Q: The target is a Neisseriaceae protein with a lysozyme inhibitor LprI-like N-terminal domain, and the sequence shown may be just one domain: MQKKIYFLLLFISVNSFAGPGISNDEQLQQLEARYNQTKLQMNRIYHRMQRGMPANEFQWFSTVQRKWIDYRNANCRYYGRSATGQIECLENMNVTRIKEMQEILRNYQ

The starting binder is this nanobody: QVQLQESGGGLVQAGGSLRLSCAASGTYNKIKLAGWYRQAPGKQREWVAGITRDGFKIYADFVKGRFTISRDNAKNTVFLQMNSLKPEDTAVYYCNRVENDDNDFYRPWGKGTQVTVSS

The predicted pose of the binder on its target:
């Protein structure tokens, strides 16, 4: 068996790709996509609240929401030993907040 | 430094169509989350539509299927196809990106693009 031919075949196969599973970059992209979807959903409910609430009450909610965003960011930074852990925390908190915001808006419908 | 530039506005008759574009400058810009907004004279700015990098889309209730948001990730460009336009759609249209974990109320606004729908 010729070393040269066997070595070339091995290099072509090995140099192409990592082993099975999704890469760290793909994992992060999937997590970012889920997180960004929750941000868009929260943005929609936020603007529905703006349209559906009295202006003074929405102004107060807007203040609360800014403080909640700061809290979310600080809380998820505490867990953020990895980019994936931080993003999962952000997503989970957004899902819960969306439900809370929907409940608040129901009181005006 | 990232800048977003709106274009594609103009004067159109009711029932007509326009396609708005939102182009990001530079090769370093990654638009992860983008939105279209509008503001008519004397009214508050209102959200119209949003799109994620992977193509997940949400629309404001008033859109009722008349507008379609889309994106070309290779060109860092986001579009708003506006069909069946009504005079009440007359407004300055703005785009904004939603990156770095803040809601849109932290981002500065551009100059926008004027859309005028005549009866």
């Amino acid at each position: 068996m010729q070393k040269k031919i066997y070595f070339l075949l091995l290099f072509i196969s090995v140099n192409s790709f990592a082993g099975p599973g999704i890469s760290n970059d793909e994992q992060l992209q999937q997590l970012e996509a889920r997180y960004n979807q929750t941000k868009l959903q929260m943005n929609r409910i936020y603007h529905r609240m703006q349209r559906g609430m009295p202006a003074n009450e929405f102004q107060w909610f807007s203040t609360v929401q800014r403080k909640w965003i700061d809290y979310r960011n600080a809380n998820c930074r505490y867990y953020g030993r990895s980019a994936t852990g931080q993003i999962e925390c952000l997503e989970n908190m957004n899902v819960t907040r969306i439900k809370e915001m929907q409940e608040i808006l129901r009181n005006y419908q | 430094q990232v800048q977003l530039q709106e274009s594609g506005g103009g004067l159109v008759q009711a029932g007509g169509s326009l396609r708005l574009s939102c182009a990001a400058s530079g090769t370093y810009n990654k638009i992860k989350l983008a939105g279209w907004y509008r503001q008519a004279p004397g009214k508050q700015r209102e959200w119209v539509a949003g799109i994620t990098r992977d193509g997940f889309k949400i629309y404001a209730d008033f859109v009722k299927g008349r507008f379609t948001i889309s994106r070309d990730n290779a060109k860092n460009t986001v579009f708003l196809q506006m069909n069946s336009l009504k005079p009440e759609d007359t407004a300055v249209y703005y785009c904004n990106r939603v990156e770095n974990d803040d809601n849109d109320f932290y981002r500065p606004w551009g100059k926008g693009t004027q859309v005028t729908v005549s009866s």

How does it sit?

A: Every structure and binding effect here comes from computation, and however believable, none is measured. Numbering runs sequentially along each chain, with no antibody scheme.

The nanobody lies against a helical surface. Its Leu33 in CDR1 and Thr52 and Ile58 in CDR2 gather around target Leu40, while Phe105 in CDR3 rests on target Tyr46, Arg66 and Ile69. Framework Glu46 forms a salt bridge with target Arg51, and Asp61 with target Arg44 and Arg48. Each variant is compared with the template, meaning the best design so far.

Q: Val98 and Glu99 in CDR3 both graze target Lys39. What do V98T and E99R do?

A: Predicted affinity is much lower, and no reliable pose emerges. Turning an acid into a base near a lysine could be repulsive, but the two mutations are not separated.

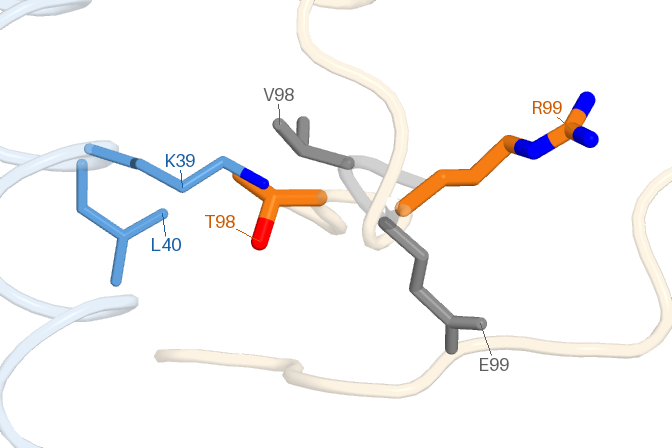
E99R and V98T near target Lys39 and Leu40, with old side chains gray, new ones orange and target residues blue. In every panel, a dashed line is a polar contact in that particular model; a bond that most other predictions lack is treated as absent in the text.

Q: Asp101 in CDR3 hydrogen-bonds to target Tyr35. What about D101L?

A: The modelled interaction gets weaker, and the binder's placement becomes uncertain. Leucine cannot accept that hydrogen bond, so the position probably prefers a polar group.

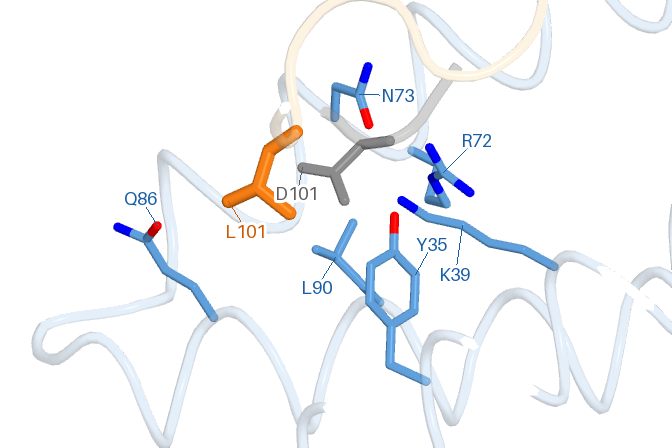
D101L with target Tyr35, Lys39, Arg72 and Asn73.

Q: In CDR2, Phe56 leans on target Gln37, and Ile58 on target Leu40, Gln41 and Arg44. How do F56Q and I58G fare?

A: They bring a predicted gain, and this variant becomes the template. Gln56 stays against Gln37 and adds a hydrogen bond to the backbone of target Ala33, while Gly58 only skims Leu40. An amide may suit this polar patch better than a ring, and removing bulk may let the binder resettle, though neither mutation is tested alone.

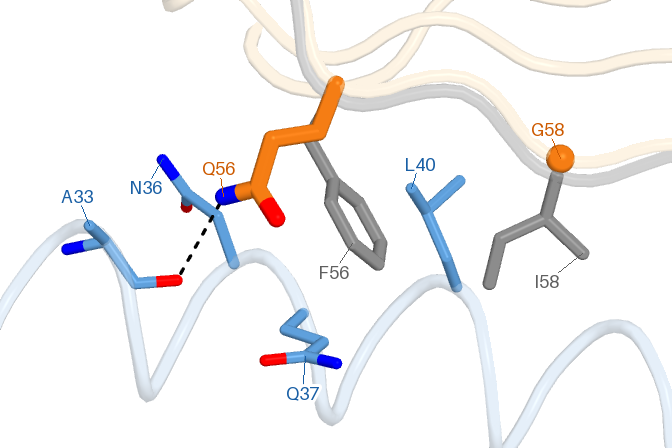
F56Q and I58G with target Ala33, Asn36, Gln37 and Leu40, the old binder overlaid on the new pose.

Q: Thr52 in CDR2 now sits against target Asn36 and Leu40. What happens with T52L?

A: Predicted affinity decreases sharply, with no dependable pose. Leucine is longer and lacks the hydroxyl, so it may fit poorly where the small threonine meets the helix.

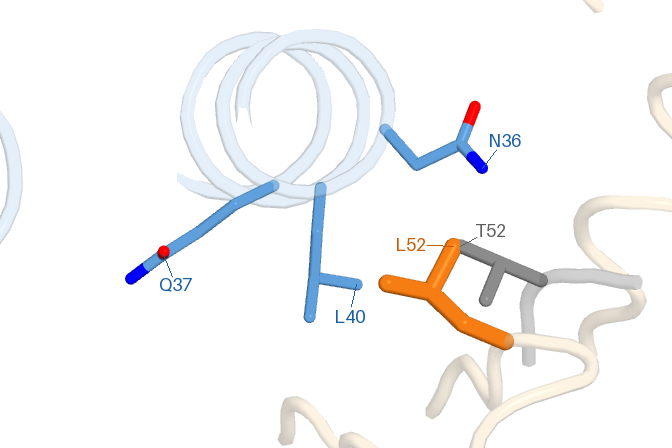
T52L with target Asn36, Gln37 and Leu40.

Q: In CDR2, Asp54 hydrogen-bonds to target Asn36 and Lys57 brushes Leu40. Asn100 in CDR3 contacts target Met42, Tyr46 and Ile69 and hydrogen-bonds to Gln65. What of D54N, K57A and N100I?

A: The result is a large predicted loss, and the new contacts cannot be trusted. Isoleucine has no side-chain group to bond with Gln65, which is one possible cause among the three changes.

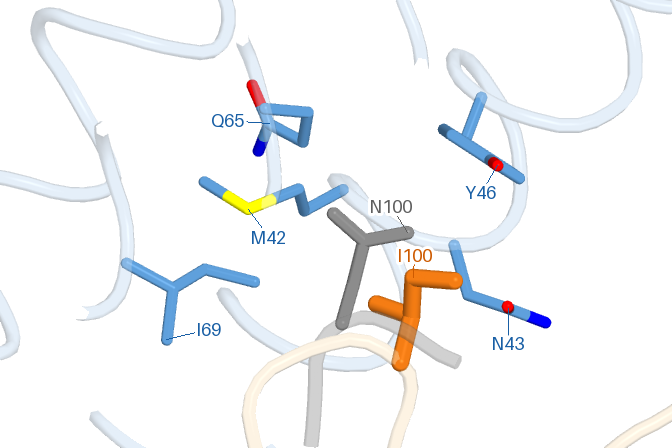
N100I with target Met42, Asn43, Tyr46, Gln65 and Ile69.

Q: Consider D54K, D101T and D104L. Asp54 bonds to target Asn36, Asp101 now forms a salt bridge with target Lys39, and Asp104 in CDR3 has no lasting contact.

A: This is predicted to weaken binding greatly, leaving no clear pose. Removing three acids and adding a lysine may be costly against a surface rich in basic residues.

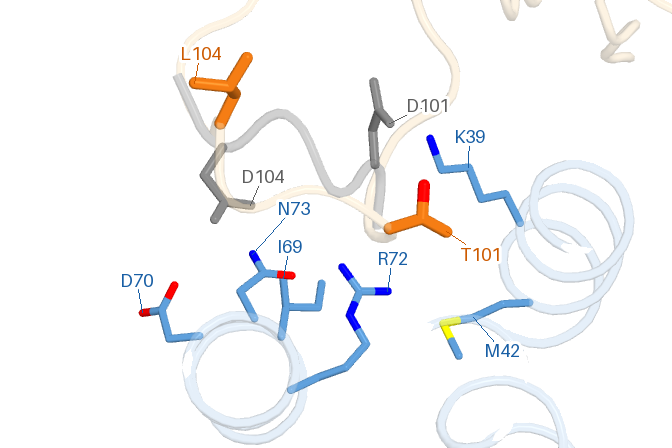
D101T and D104L with target Lys39, Met42, Ile69, Asp70, Arg72 and Asn73.

Q: Leu33 lies on target Lys39 and Leu40, Asp54 bonds to Asn36, and Tyr59 in CDR2 just reaches Arg44. What do L33I, D54T and Y59R give?

A: Predicted affinity is lower, and the docking is unresolved. Isoleucine branches closer to the backbone and could disturb the fit at Leu40, while Arg59 could repel Arg44. The individual effects are unknown.

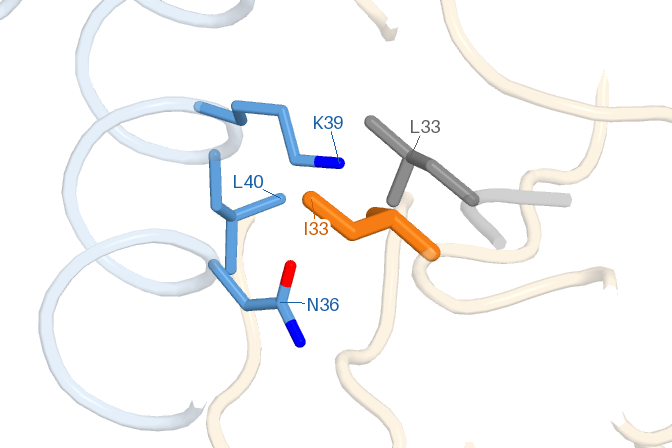
L33I with target Asn36, Lys39 and Leu40.

Q: And T52V, D54S and D102E? Thr52 meets target Asn36 and Leu40, Asp54 bonds to Asn36, and Asp102 in CDR3 lightly touches Arg72 and Asn73.

A: The modelled interaction gets much weaker, without a credible pose. Valine nearly matches threonine in shape, so the hydroxyl may matter, but the other two mutations could equally be responsible.

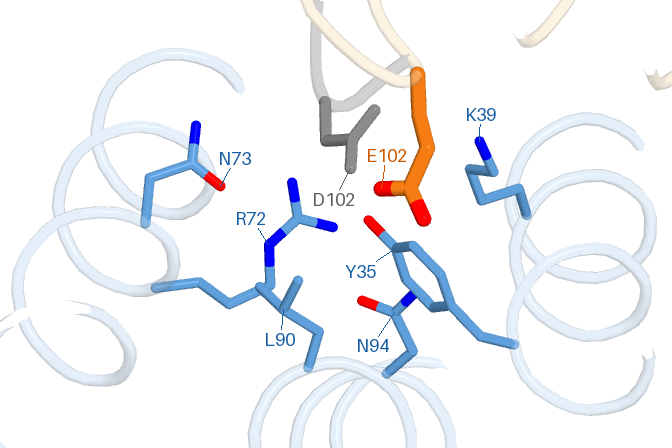
D102E with target Tyr35, Lys39, Arg72 and Asn73, the variant overlaid on the earlier design's pose.

Q: Lys32 in CDR1 grazes target Lys39, Gly50 in CDR2 grazes Leu40, and Asp54 bonds to Asn36. How about K32E, G50Q and D54L?

A: Predicted affinity decreases, and the binder finds no definite position. Leucine gives up the side-chain hydrogen bond, and glutamine at position 50 may crowd Leu40.

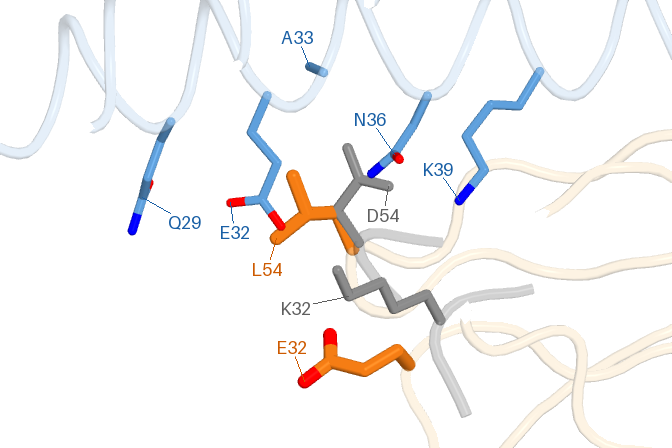
D54L and K32E with target Gln29, Glu32, Ala33, Asn36 and Lys39.

Q: In CDR3, Glu99 now rests on target Tyr46, Asp101 pairs with Lys39, and Asp104 has no regular partner. What follows from E99M, D101V and D104Q?

A: A large predicted loss follows, with the pose in doubt. Three negative charges disappear, including the partner of Lys39, which plausibly reduces attraction to this basic face.

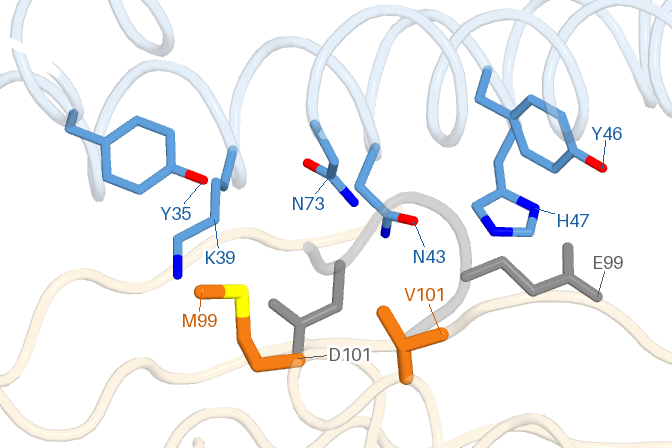
E99M and D101V with target Tyr35, Lys39, Asn43 and Tyr46, the variant overlaid on the earlier design's pose.

Q: Asp54 bonds to target Asn36, and Gly58 skims Leu40. What do D54Y and G58V do?

A: Predicted affinity is about the same, so the template stays. Tyr54 lies against target Glu32 and Ala33 and hydrogen-bonds to Glu32, while Val58 contacts Leu40 and Arg44. These contacts may offset the lost bond to Asn36. Neither aspartate at 54 nor glycine at 58 appears indispensable.

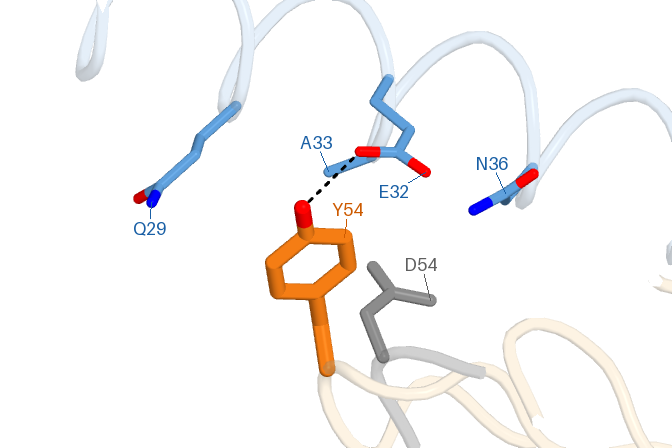
D54Y with target Gln29, Glu32, Ala33 and Asn36.

Q: Take T52Y, N100H and D104S. Thr52 sits on target Asn36 and Leu40, Asn100 bonds to Gln65 amid Met42, Tyr46 and Ile69, and Asp104 has no stable contact.

A: The modelled interaction gets far weaker, and no convincing arrangement appears. Rings replace two compact interface residues, so crowding at either is a reasonable suspicion.

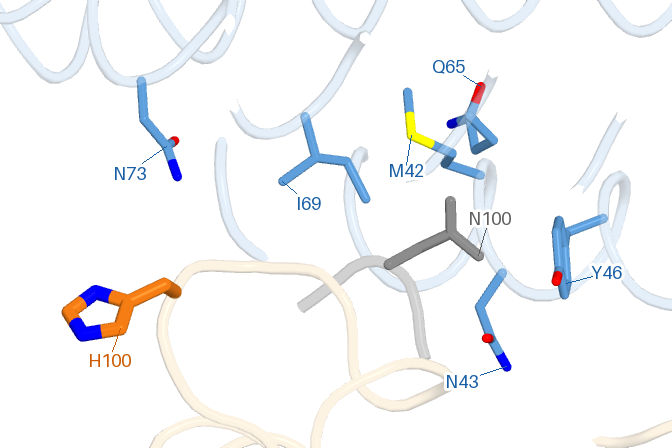
N100H with target Met42, Tyr46, Gln65 and Ile69, the variant overlaid on the earlier design's pose.

Q: What about G50M and N100K, with Gly50 just touching target Leu40 and Asn100 in that same site by Gln65?

A: The pair is predicted to weaken binding, and the pose is unreliable. Both side chains grow, and either may lack room in this template's arrangement.

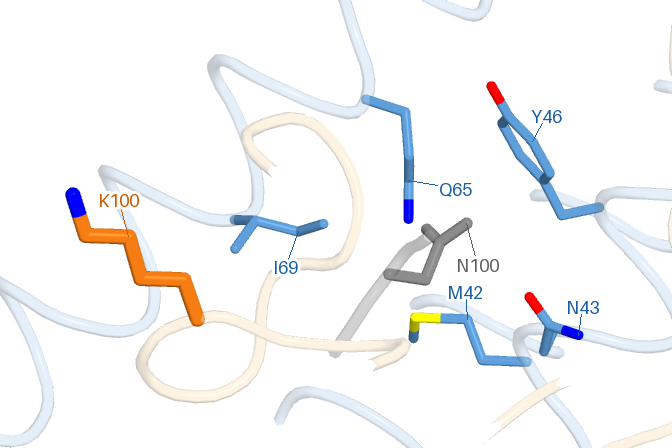
N100K with target Met42, Tyr46, Gln65 and Ile69, the variant overlaid on the earlier design's pose.

Q: Ile31 in CDR1 makes no consistent contact with the target. What does I31K do?

A: Predicted affinity increases, and the mutation joins the template. Lys31 makes no consistent contact either, so the contacts do not explain the result. An indirect effect on the loop is possible.

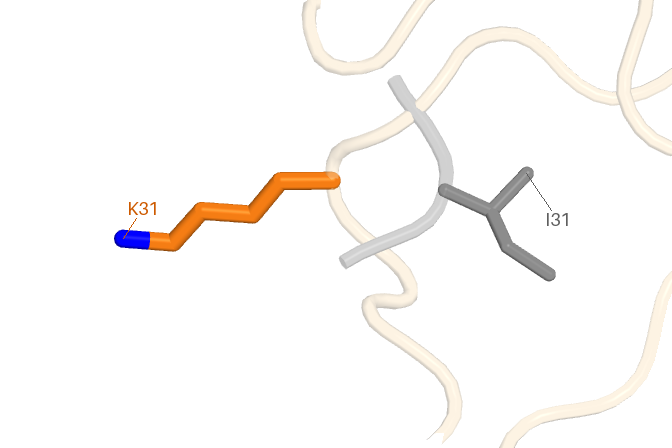
I31K, the old binder overlaid on the new pose, with no target residue near enough to draw.

Q: Val98 now lies against target Asn43, while Lys30 in CDR1 and Tyr106 in CDR3 have no firm contacts. What comes of K30R, V98E and Y106R?

A: Predicted affinity is much higher, and all three carry forward. Arg106 forms a salt bridge with target Asp70, whereas Arg30 and Glu98 have no lasting partners. In the framework, Trp47 loses its contact with target His47, and Arg38 comes near the like-charged target Arg51. The salt bridge is an appealing explanation, but it is not isolated, and the shifts elsewhere suggest that the binder has also settled differently.

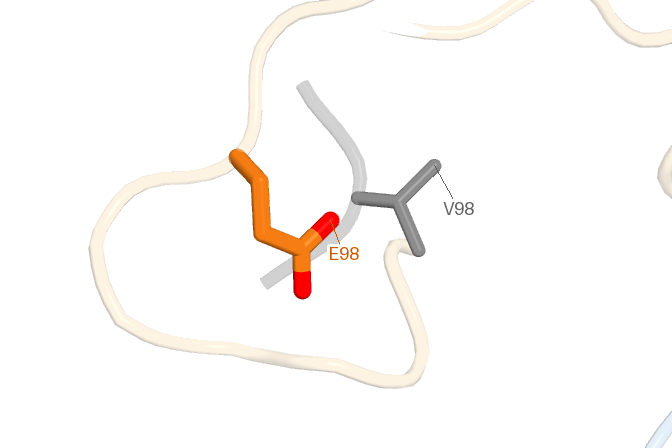
V98E, the old binder overlaid on the new pose, with no target residue near enough to draw.

Q: In this template, Asp54 touches and hydrogen-bonds to target Asn36, and Asn100 has a backbone hydrogen bond with target Arg72. How do D54N and N100I fare?

A: Predicted affinity decreases steeply. Asn54 keeps the bond to Asn36 and rests on target Ala33, and Gln56 gains a hydrogen bond to target Gln37. Ile100 loses the Arg72 bond and only brushes target Tyr35. Its branched, nonpolar side chain may reshape CDR3, though losing the charge at 54 could also contribute.

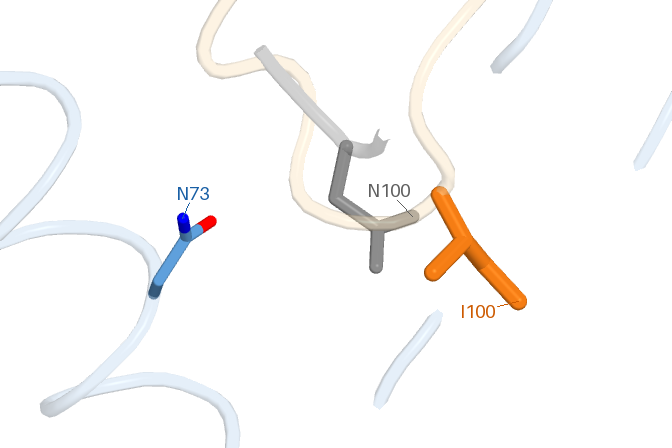
N100I with target Asn73.

Q: Asn100 has that bond with target Arg72, and Asp101 now leans on target Ile69. What about N100R and D101N?

A: Predicted affinity is essentially unchanged, and the template is kept. Arg100 has no persistent contact, while Asn101 touches and hydrogen-bonds to target Asn73. One bond may compensate for the other. In this template, then, position 100 can accept a long polar residue, and 101 need not be charged.

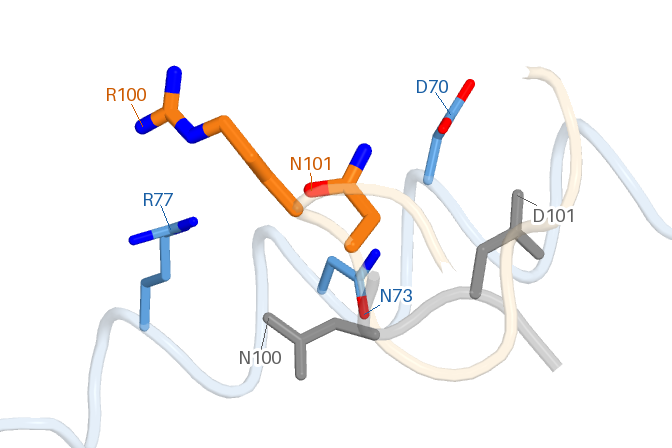
D101N and N100R with target Asp70, Asn73 and Arg77, the old binder overlaid on the new pose.

Q: Which design is best overall?

A: It is the template carrying K30R, I31K, F56Q, I58G, V98E and Y106R. Its predicted affinity is much higher than the starting design's, and its interface is modelled with confidence.

Its sequence is: QVQLQESGGGLVQAGGSLRLSCAASGTYNRKKLAGWYRQAPGKQREWVAGITRDGQKGYADFVKGRFTISRDNAKNTVFLQMNSLKPEDTAVYYCNREENDDNDFRRPWGKGTQVTVSS

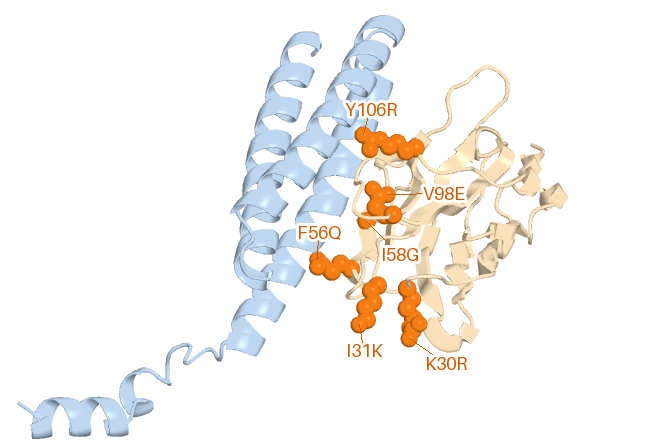
The final complex, with the target pale blue, the binder pale orange and side chains that differ from the start as orange spheres.

Q: What does this target want from a binder?

A: In CDR2, the predictions favor small Thr52 against target Asn36 and Leu40, and polar Gln56 reaching the backbone of target Ala33. Position 54 seems to suit a hydrogen-bonding residue, either aspartate toward target Asn36 or, alongside Val58, tyrosine toward target Glu32.

The framework supplies acids for the target's arginines, Glu46 for Arg51 and Asp61 for Arg48. Its Trp47 covers target Asn43 and Arg44, and Ala60 and Phe62 meet target His47.

In CDR3, the predictions favor a polar, largely acidic loop spread over target Lys39, Met42, Tyr46 and Ile69, with aromatic Phe105 on Tyr46 and basic Arg106 facing target Asp70. Lys31 is favored too, without a direct contact.

They argue against replacing Thr52, placing nonpolar residues at 100 or 101, stripping several acids from CDR3, or enlarging Gly50. Of these warnings, only those against T52L and D101L rest on single mutations, and the rest are inferred from combinations.